# Fitting a minibinder to a DUF3820 family protein

How do you cover a surface where oily and charged groups lie side by side? Burying a hydrophobic side chain is usually favorable, but taking water from a polar one costs energy unless a new partner replaces it. Our target, a DUF3820 family protein from Gammaproteobacteria, poses this problem to a helical minibinder of 92 residues.

Target sequence: MFDKQDLVALITTTMPYGKFHGRVLIDIPEEYLLWMNKQGMPAGRLGFLLSLALEIRINGLEGILTPLRKDPAVQKLVRASQTPSSDSRH

Starting binder: SPEVAELRRLIKKMAKLFEKLIALRIDRPENPGDKKIVAKDSKEIKKTIKKLDKVKKEWIKAAKKVSPVPKSKLIAVDIVFLVFDIFKNGEQ

At the start, the binder's third helix lies against target F2, L7, I56 and L61 and the polar E55 and N59, while its first helix meets target I64 and P67. Every structure and effect on binding here comes from computation rather than measurement. Each design is compared with the reference, meaning the best design so far.

## S72A

Is S72A an upgrade or a downgrade for binding? A predicted downgrade, so the starting design remains the reference. Binder S72, in the third helix, hydrogen-bonds to target E55. Alanine lacks the hydroxyl for that bond, a plausible cause of the loss, although the variant cannot be placed reliably on the target.

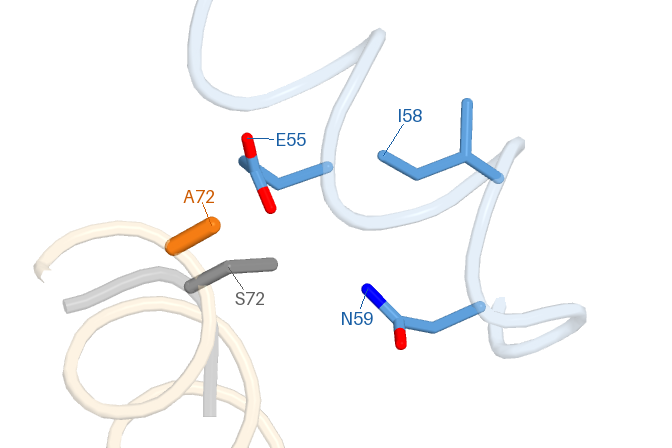
S72A, with the old side chain in gray, the new one in orange, and target E55, I58 and N59 in blue. Throughout, dashed lines are the polar contacts of just the one model drawn; the text counts only contacts that most of the models share.

## D27L + D78K + I79V

Should D27L + D78K + I79V keep, gain or lose binding? It is expected to gain, and all three mutations carry forward.

In the third helix, K78 rests against target F2 as the aspartate does, but adds a hydrogen bond to its backbone. V79 keeps target F2 and I56 and trades L52 for L7 and L61. In the first helix, L27 gives up a salt bridge to target K70. The new bond and shifted packing may outweigh that loss, but no single mutation can take the credit.

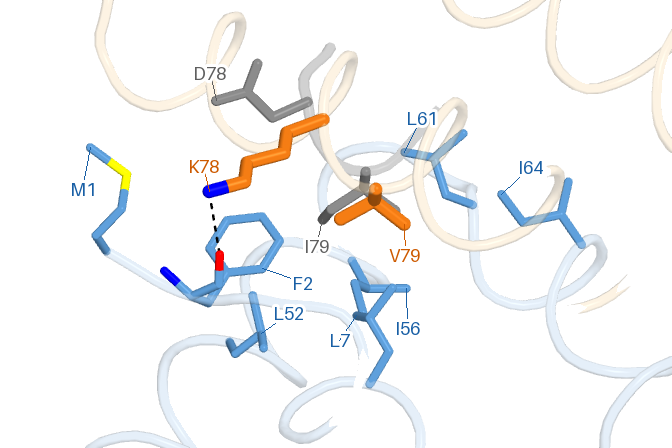
I79V and D78K near target F2, L7, L52, I56 and L61.

## A76Q + V80W + D85W

Which label fits A76Q + V80W + D85W: beneficial, detrimental or neutral? Strongly detrimental, by prediction. In the reference, binder A76 meets target N59, V80 meets target L61, and D85 meets target K4. The variant has no dependable pose, so we can only infer that enlarging all three crowds this face of the third helix.

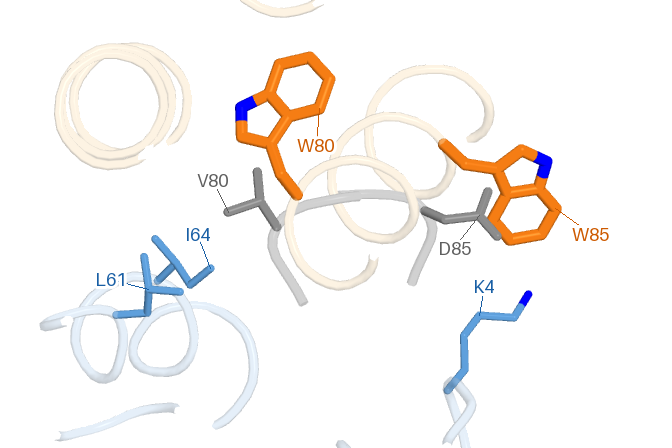
D85W and V80W laid onto the reference pose, beside target K4, L61 and I64.

## K12Y + A76K + V79M

Would K12Y + A76K + V79M make a stronger or weaker binder? A much weaker one is predicted. Binder K12, in the first helix, only grazes target N59 and G60, whereas A76 sits against target N59 and V79 nestles among target F2, L7, I56 and L61. Longer side chains may not fit those last two places, but the variant's placement is too uncertain to tell.

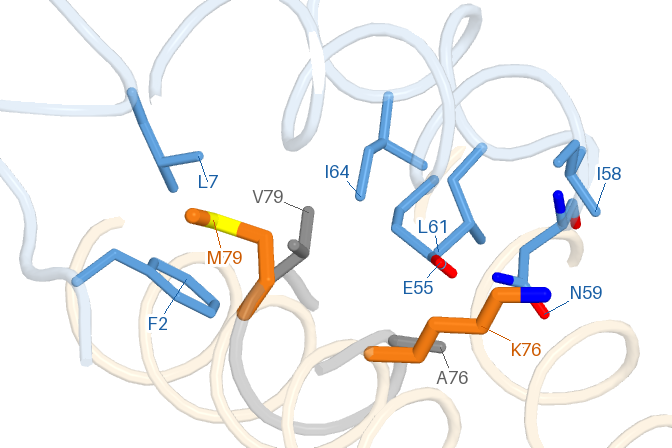
V79M and A76K laid onto the reference pose, near target F2, L7, N59 and L61.

## P29A + F87L + Q92L

What is the likely effect of P29A + F87L + Q92L? A predicted gain in binding, and this design becomes the reference.

Binder P29 and Q92 have no stable partners, but A29 meets target P72, and the terminal L92 reaches target V8, L77 and V78, a nonpolar patch suited to leucine. L87 lies against target P67, where F87 only brushes target L68. Binder R25 also gains a salt bridge to target D71, while binder E19 leaves target I64. Broader hydrophobic coverage may explain the combined result.

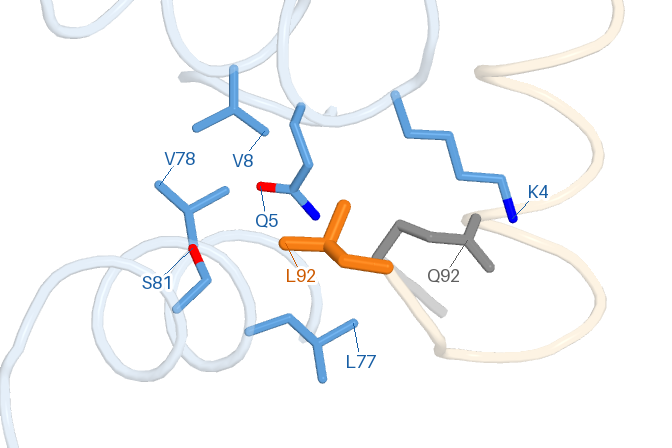
Q92L near target V8, L77 and V78.

## S72N

Does S72N upgrade or downgrade binding? It is a computed downgrade. Binder S72 now hydrogen-bonds to both target E55 and N59, while asparagine makes only a backbone hydrogen bond with N59. Contacts along the first helix shift too. Polarity alone seems insufficient here, and serine's short reach may matter.

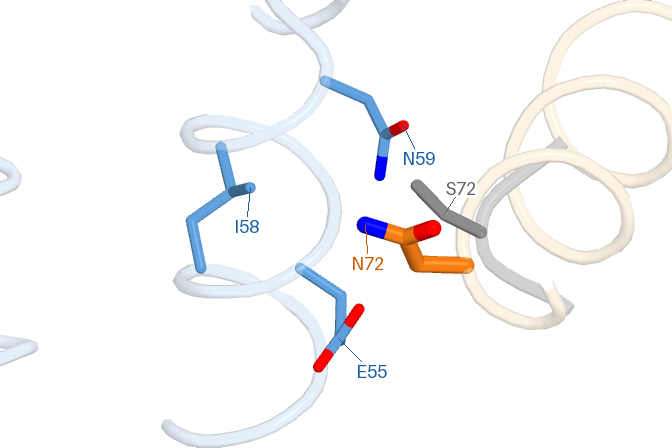
S72N beside target E55, I58 and N59.

## L87K + E91Y + L92F

Do you expect L87K + E91Y + L92F to keep, gain or lose binding? It is predicted to lose a great deal.

Binder K87 leaves target P67 for L68 and a salt bridge with D71. Y91, replacing a marginally engaged glutamate, hydrogen-bonds to target D71 and the backbone of A73. But F92 loses leucine's hydrophobic patch, and binder A29 loses target P72. Perhaps the new polar bonds, which compete with water, cannot repay the lost packing.

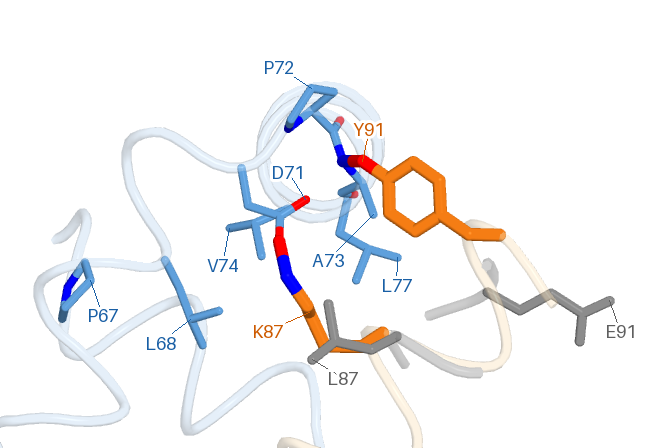
L87K and E91Y near target P67, L68, D71, P72 and A73.

## A76Y + V79S + L82H

Is A76Y + V79S + L82H beneficial, detrimental or neutral? The prediction is severely detrimental, with no trustworthy pose. In the reference, binder V79 and L82 both cover target F2 and L7. Polar replacements may serve that oily surface poorly, and tyrosine may crowd the place where A76 meets target N59. We cannot separate these effects.

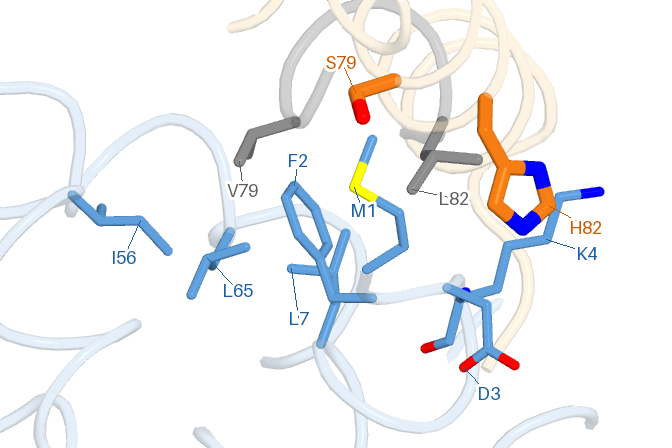
L82H and V79S laid onto the reference pose, near target F2, D3, K4, L7 and I56.

## A15I + R25I + K78V

Would you call A15I + R25I + K78V stronger or weaker? Weaker, as modelled. Binder I15 firms up alanine's faint contact with target L61, and I25 exchanges the salt bridge to target D71 for packing against A73 and L77. Valine at binder position 78 still touches target F2, but its side chain cannot bond to the backbone. The lost polar bonds may be responsible, though other contacts also rearrange.

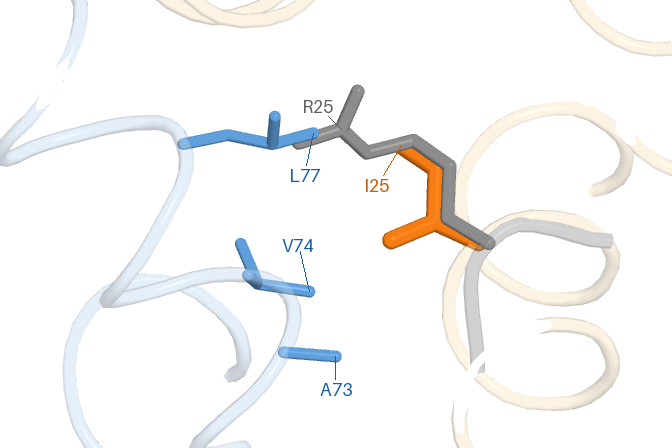
R25I near target A73, V74 and L77, with the reference binder laid onto the new pose.

## V80W

What is V80W alone likely to do? It causes a large loss in predicted binding. Binder V80 sits against target I64 in the current reference, while tryptophan, for all its surface, only skims it. Binder A76 gains contact with target L61, yet the bulky ring probably prevents the third helix from seating well.

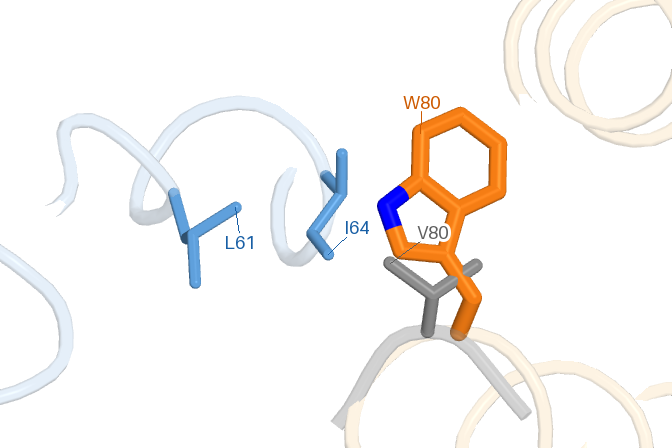
V80W beside target L61 and I64.

## D85Y

Is D85Y an upgrade or a downgrade? A downgrade in predicted binding. Binder D85 both lies against target K4 and forms a salt bridge with it. Tyrosine keeps the packing without the bridge, which suggests that the negative charge is useful here.

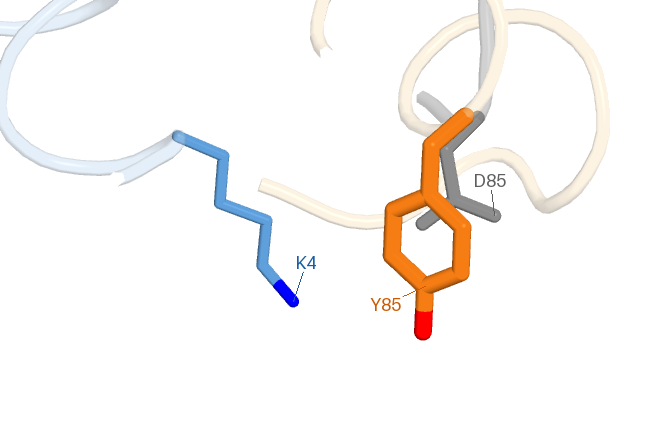
D85Y beside target K4.

## A76L + V80M + L92A

Will A76L + V80M + L92A keep, gain or lose binding? A heavy loss is expected. Binder L76 and M80 keep their respective target partners, N59 and I64, and each adds L61. However, A92 leaves the hydrophobic patch, S72 loses its bond to target N59, and L82 parts from target K4. Added bulk may displace the helix, the shortened terminal side chain may remove an anchor, or both.

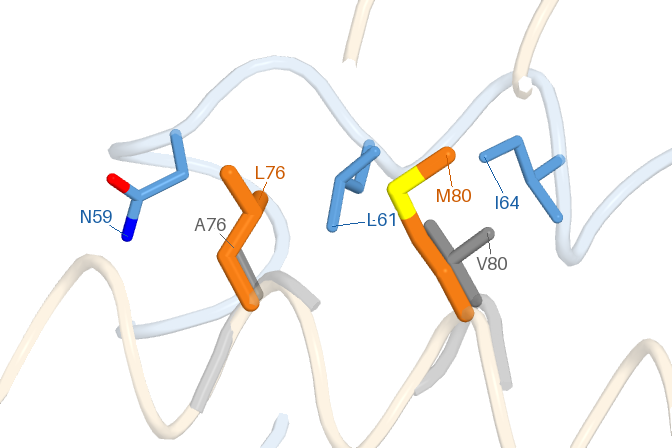
A76L and V80M near target N59, L61 and I64.

## S72Q + K78W + L87R

How would you label S72Q + K78W + L87R: beneficial, detrimental or neutral? Highly detrimental in the prediction. These mutations replace the serine bonded to target E55 and N59, the lysine bonded to target F2, and the leucine against target P67. Disturbing all three could explain the loss, but there is no reliable pose in which to check.

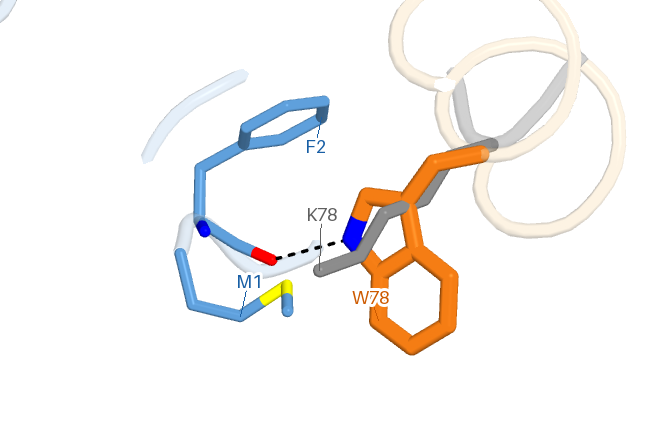
K78W beside target M1 and F2.

## F18L

With F18L, is the binder stronger or weaker? It is predicted to be much stronger, and becomes the reference. Both phenylalanine and leucine at this first-helix position lie against target I64, so the contacts do not explain the gain. The smaller side chain may let the helices settle more comfortably, but that is conjecture.

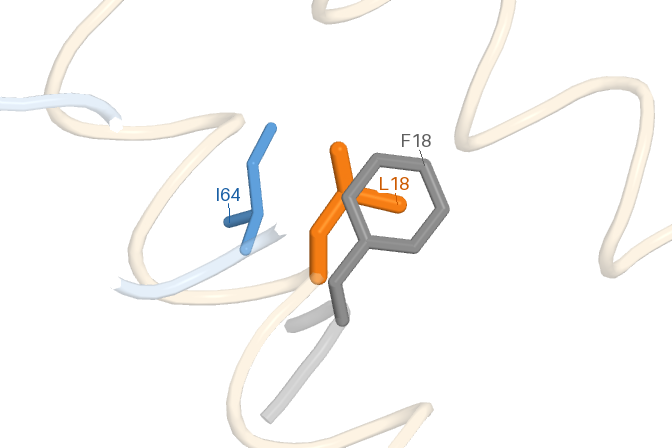
F18L beside target I64.

## K47E + A63V + V79T

What effect is likely from K47E + A63V + V79T? No real change in predicted binding, so the reference stands. Binder positions 47 and 63, in the second helix, make no lasting target contact before or after. T79 retains target L7 and I56 but drops F2 and L61, while binder S72 gains a backbone hydrogen bond with target N59. Threonine's valine-like shape may be why it is tolerated.

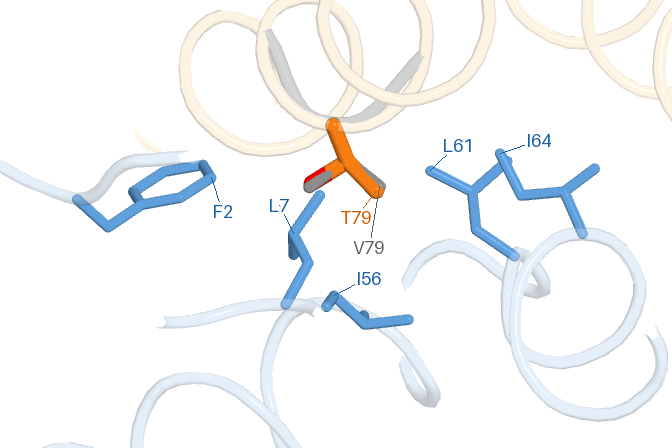
V79T among target F2, L7, I56, L61 and I64.

## L82Y

Would L82Y be an upgrade or a downgrade? Neither: it is a predicted sideways move, and leucine stays. Tyrosine preserves binder L82's contacts with target F2, D3, K4 and L7 and adds a hydrogen bond to the F2 backbone. That bond may merely repay the cost of taking the hydroxyl out of water.

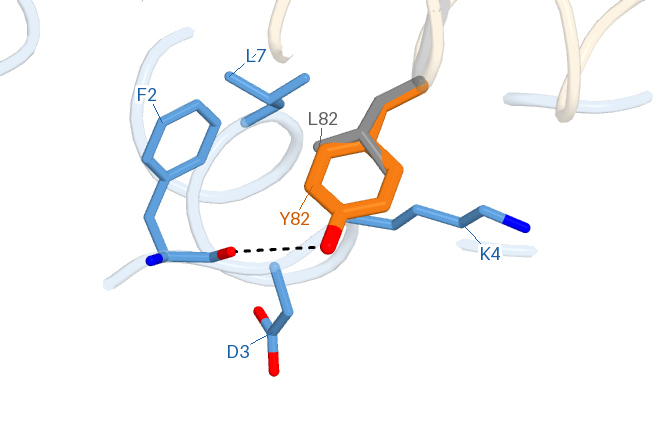
L82Y near target F2, D3, K4 and L7.

## P2K + E3Y + K73L

Should P2K + E3Y + K73L keep, gain or lose binding? It is expected to keep it, and the reference is unchanged. Binder positions 2 and 3 have no steady target partner in either form. L73 loses lysine's hydrogen bond to target N59, which hints that this bond is dispensable.

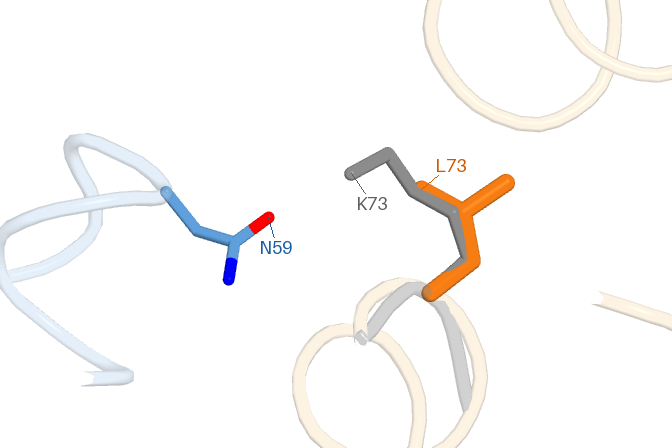
K73L beside target N59.

## K73N + V80W + V83W

Beneficial, detrimental or neutral: which describes K73N + V80W + V83W? Sharply detrimental, as computed. Binder N73 loses the bond to target N59, and W80 loses valine's contact with target L61. W83 keeps target L68 but swaps I64 for L7 and V74. Binder S72 also loses its bond to target N59, and D85 its packing against target K4, consistent with large rings shifting the helix.

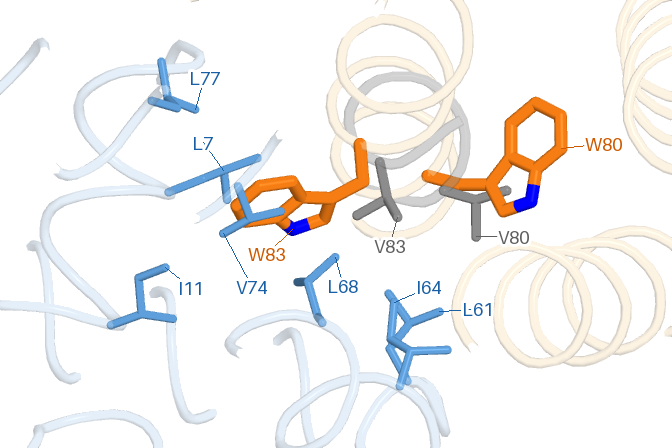
V83W and V80W near target L7, L61, I64, L68 and V74.

## What this target asks of a binder

The best design overall carries F18L + D27L + P29A + D78K + I79V + F87L + Q92L. Its predicted binding is far better than the start's, and its interface is modelled with confidence.

Final sequence: SPEVAELRRLIKKMAKLLEKLIALRILRAENPGDKKIVAKDSKEIKKTIKKLDKVKKEWIKAAKKVSPVPKSKLIAVKVVFLVFDILKNGEL

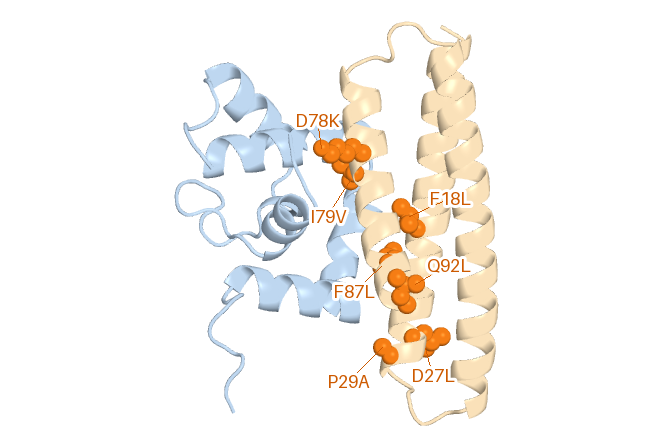
The whole final complex, with the target in pale blue, the binder in pale orange, and side chains that differ from the start as orange spheres.

The predictions favor a hydrophobic center built from modest side chains. Binder V79 and L82 cover target F2 and L7, V80 meets target L61, and L18, I22 and V83 gather around target I64. Leucine in place of phenylalanine at binder position 18 is the clearest single gain. Threonine at 79 and tyrosine at 82 appear tolerable.

Around that center, they favor matched polar partners: binder S72 for target E55 and N59, and D85 for target K4. Binder K78 at the target F2 backbone, R25 at target D71 and A29 at target P72 have support only from combined mutations. So does L92, whose packing is not among the final design's steady contacts.

They disfavor tryptophan at binder position 80 and replacing S72 or D85. Every design that enlarges A76 also fares much worse, though always alongside other mutations, so a small side chain is the safer choice there.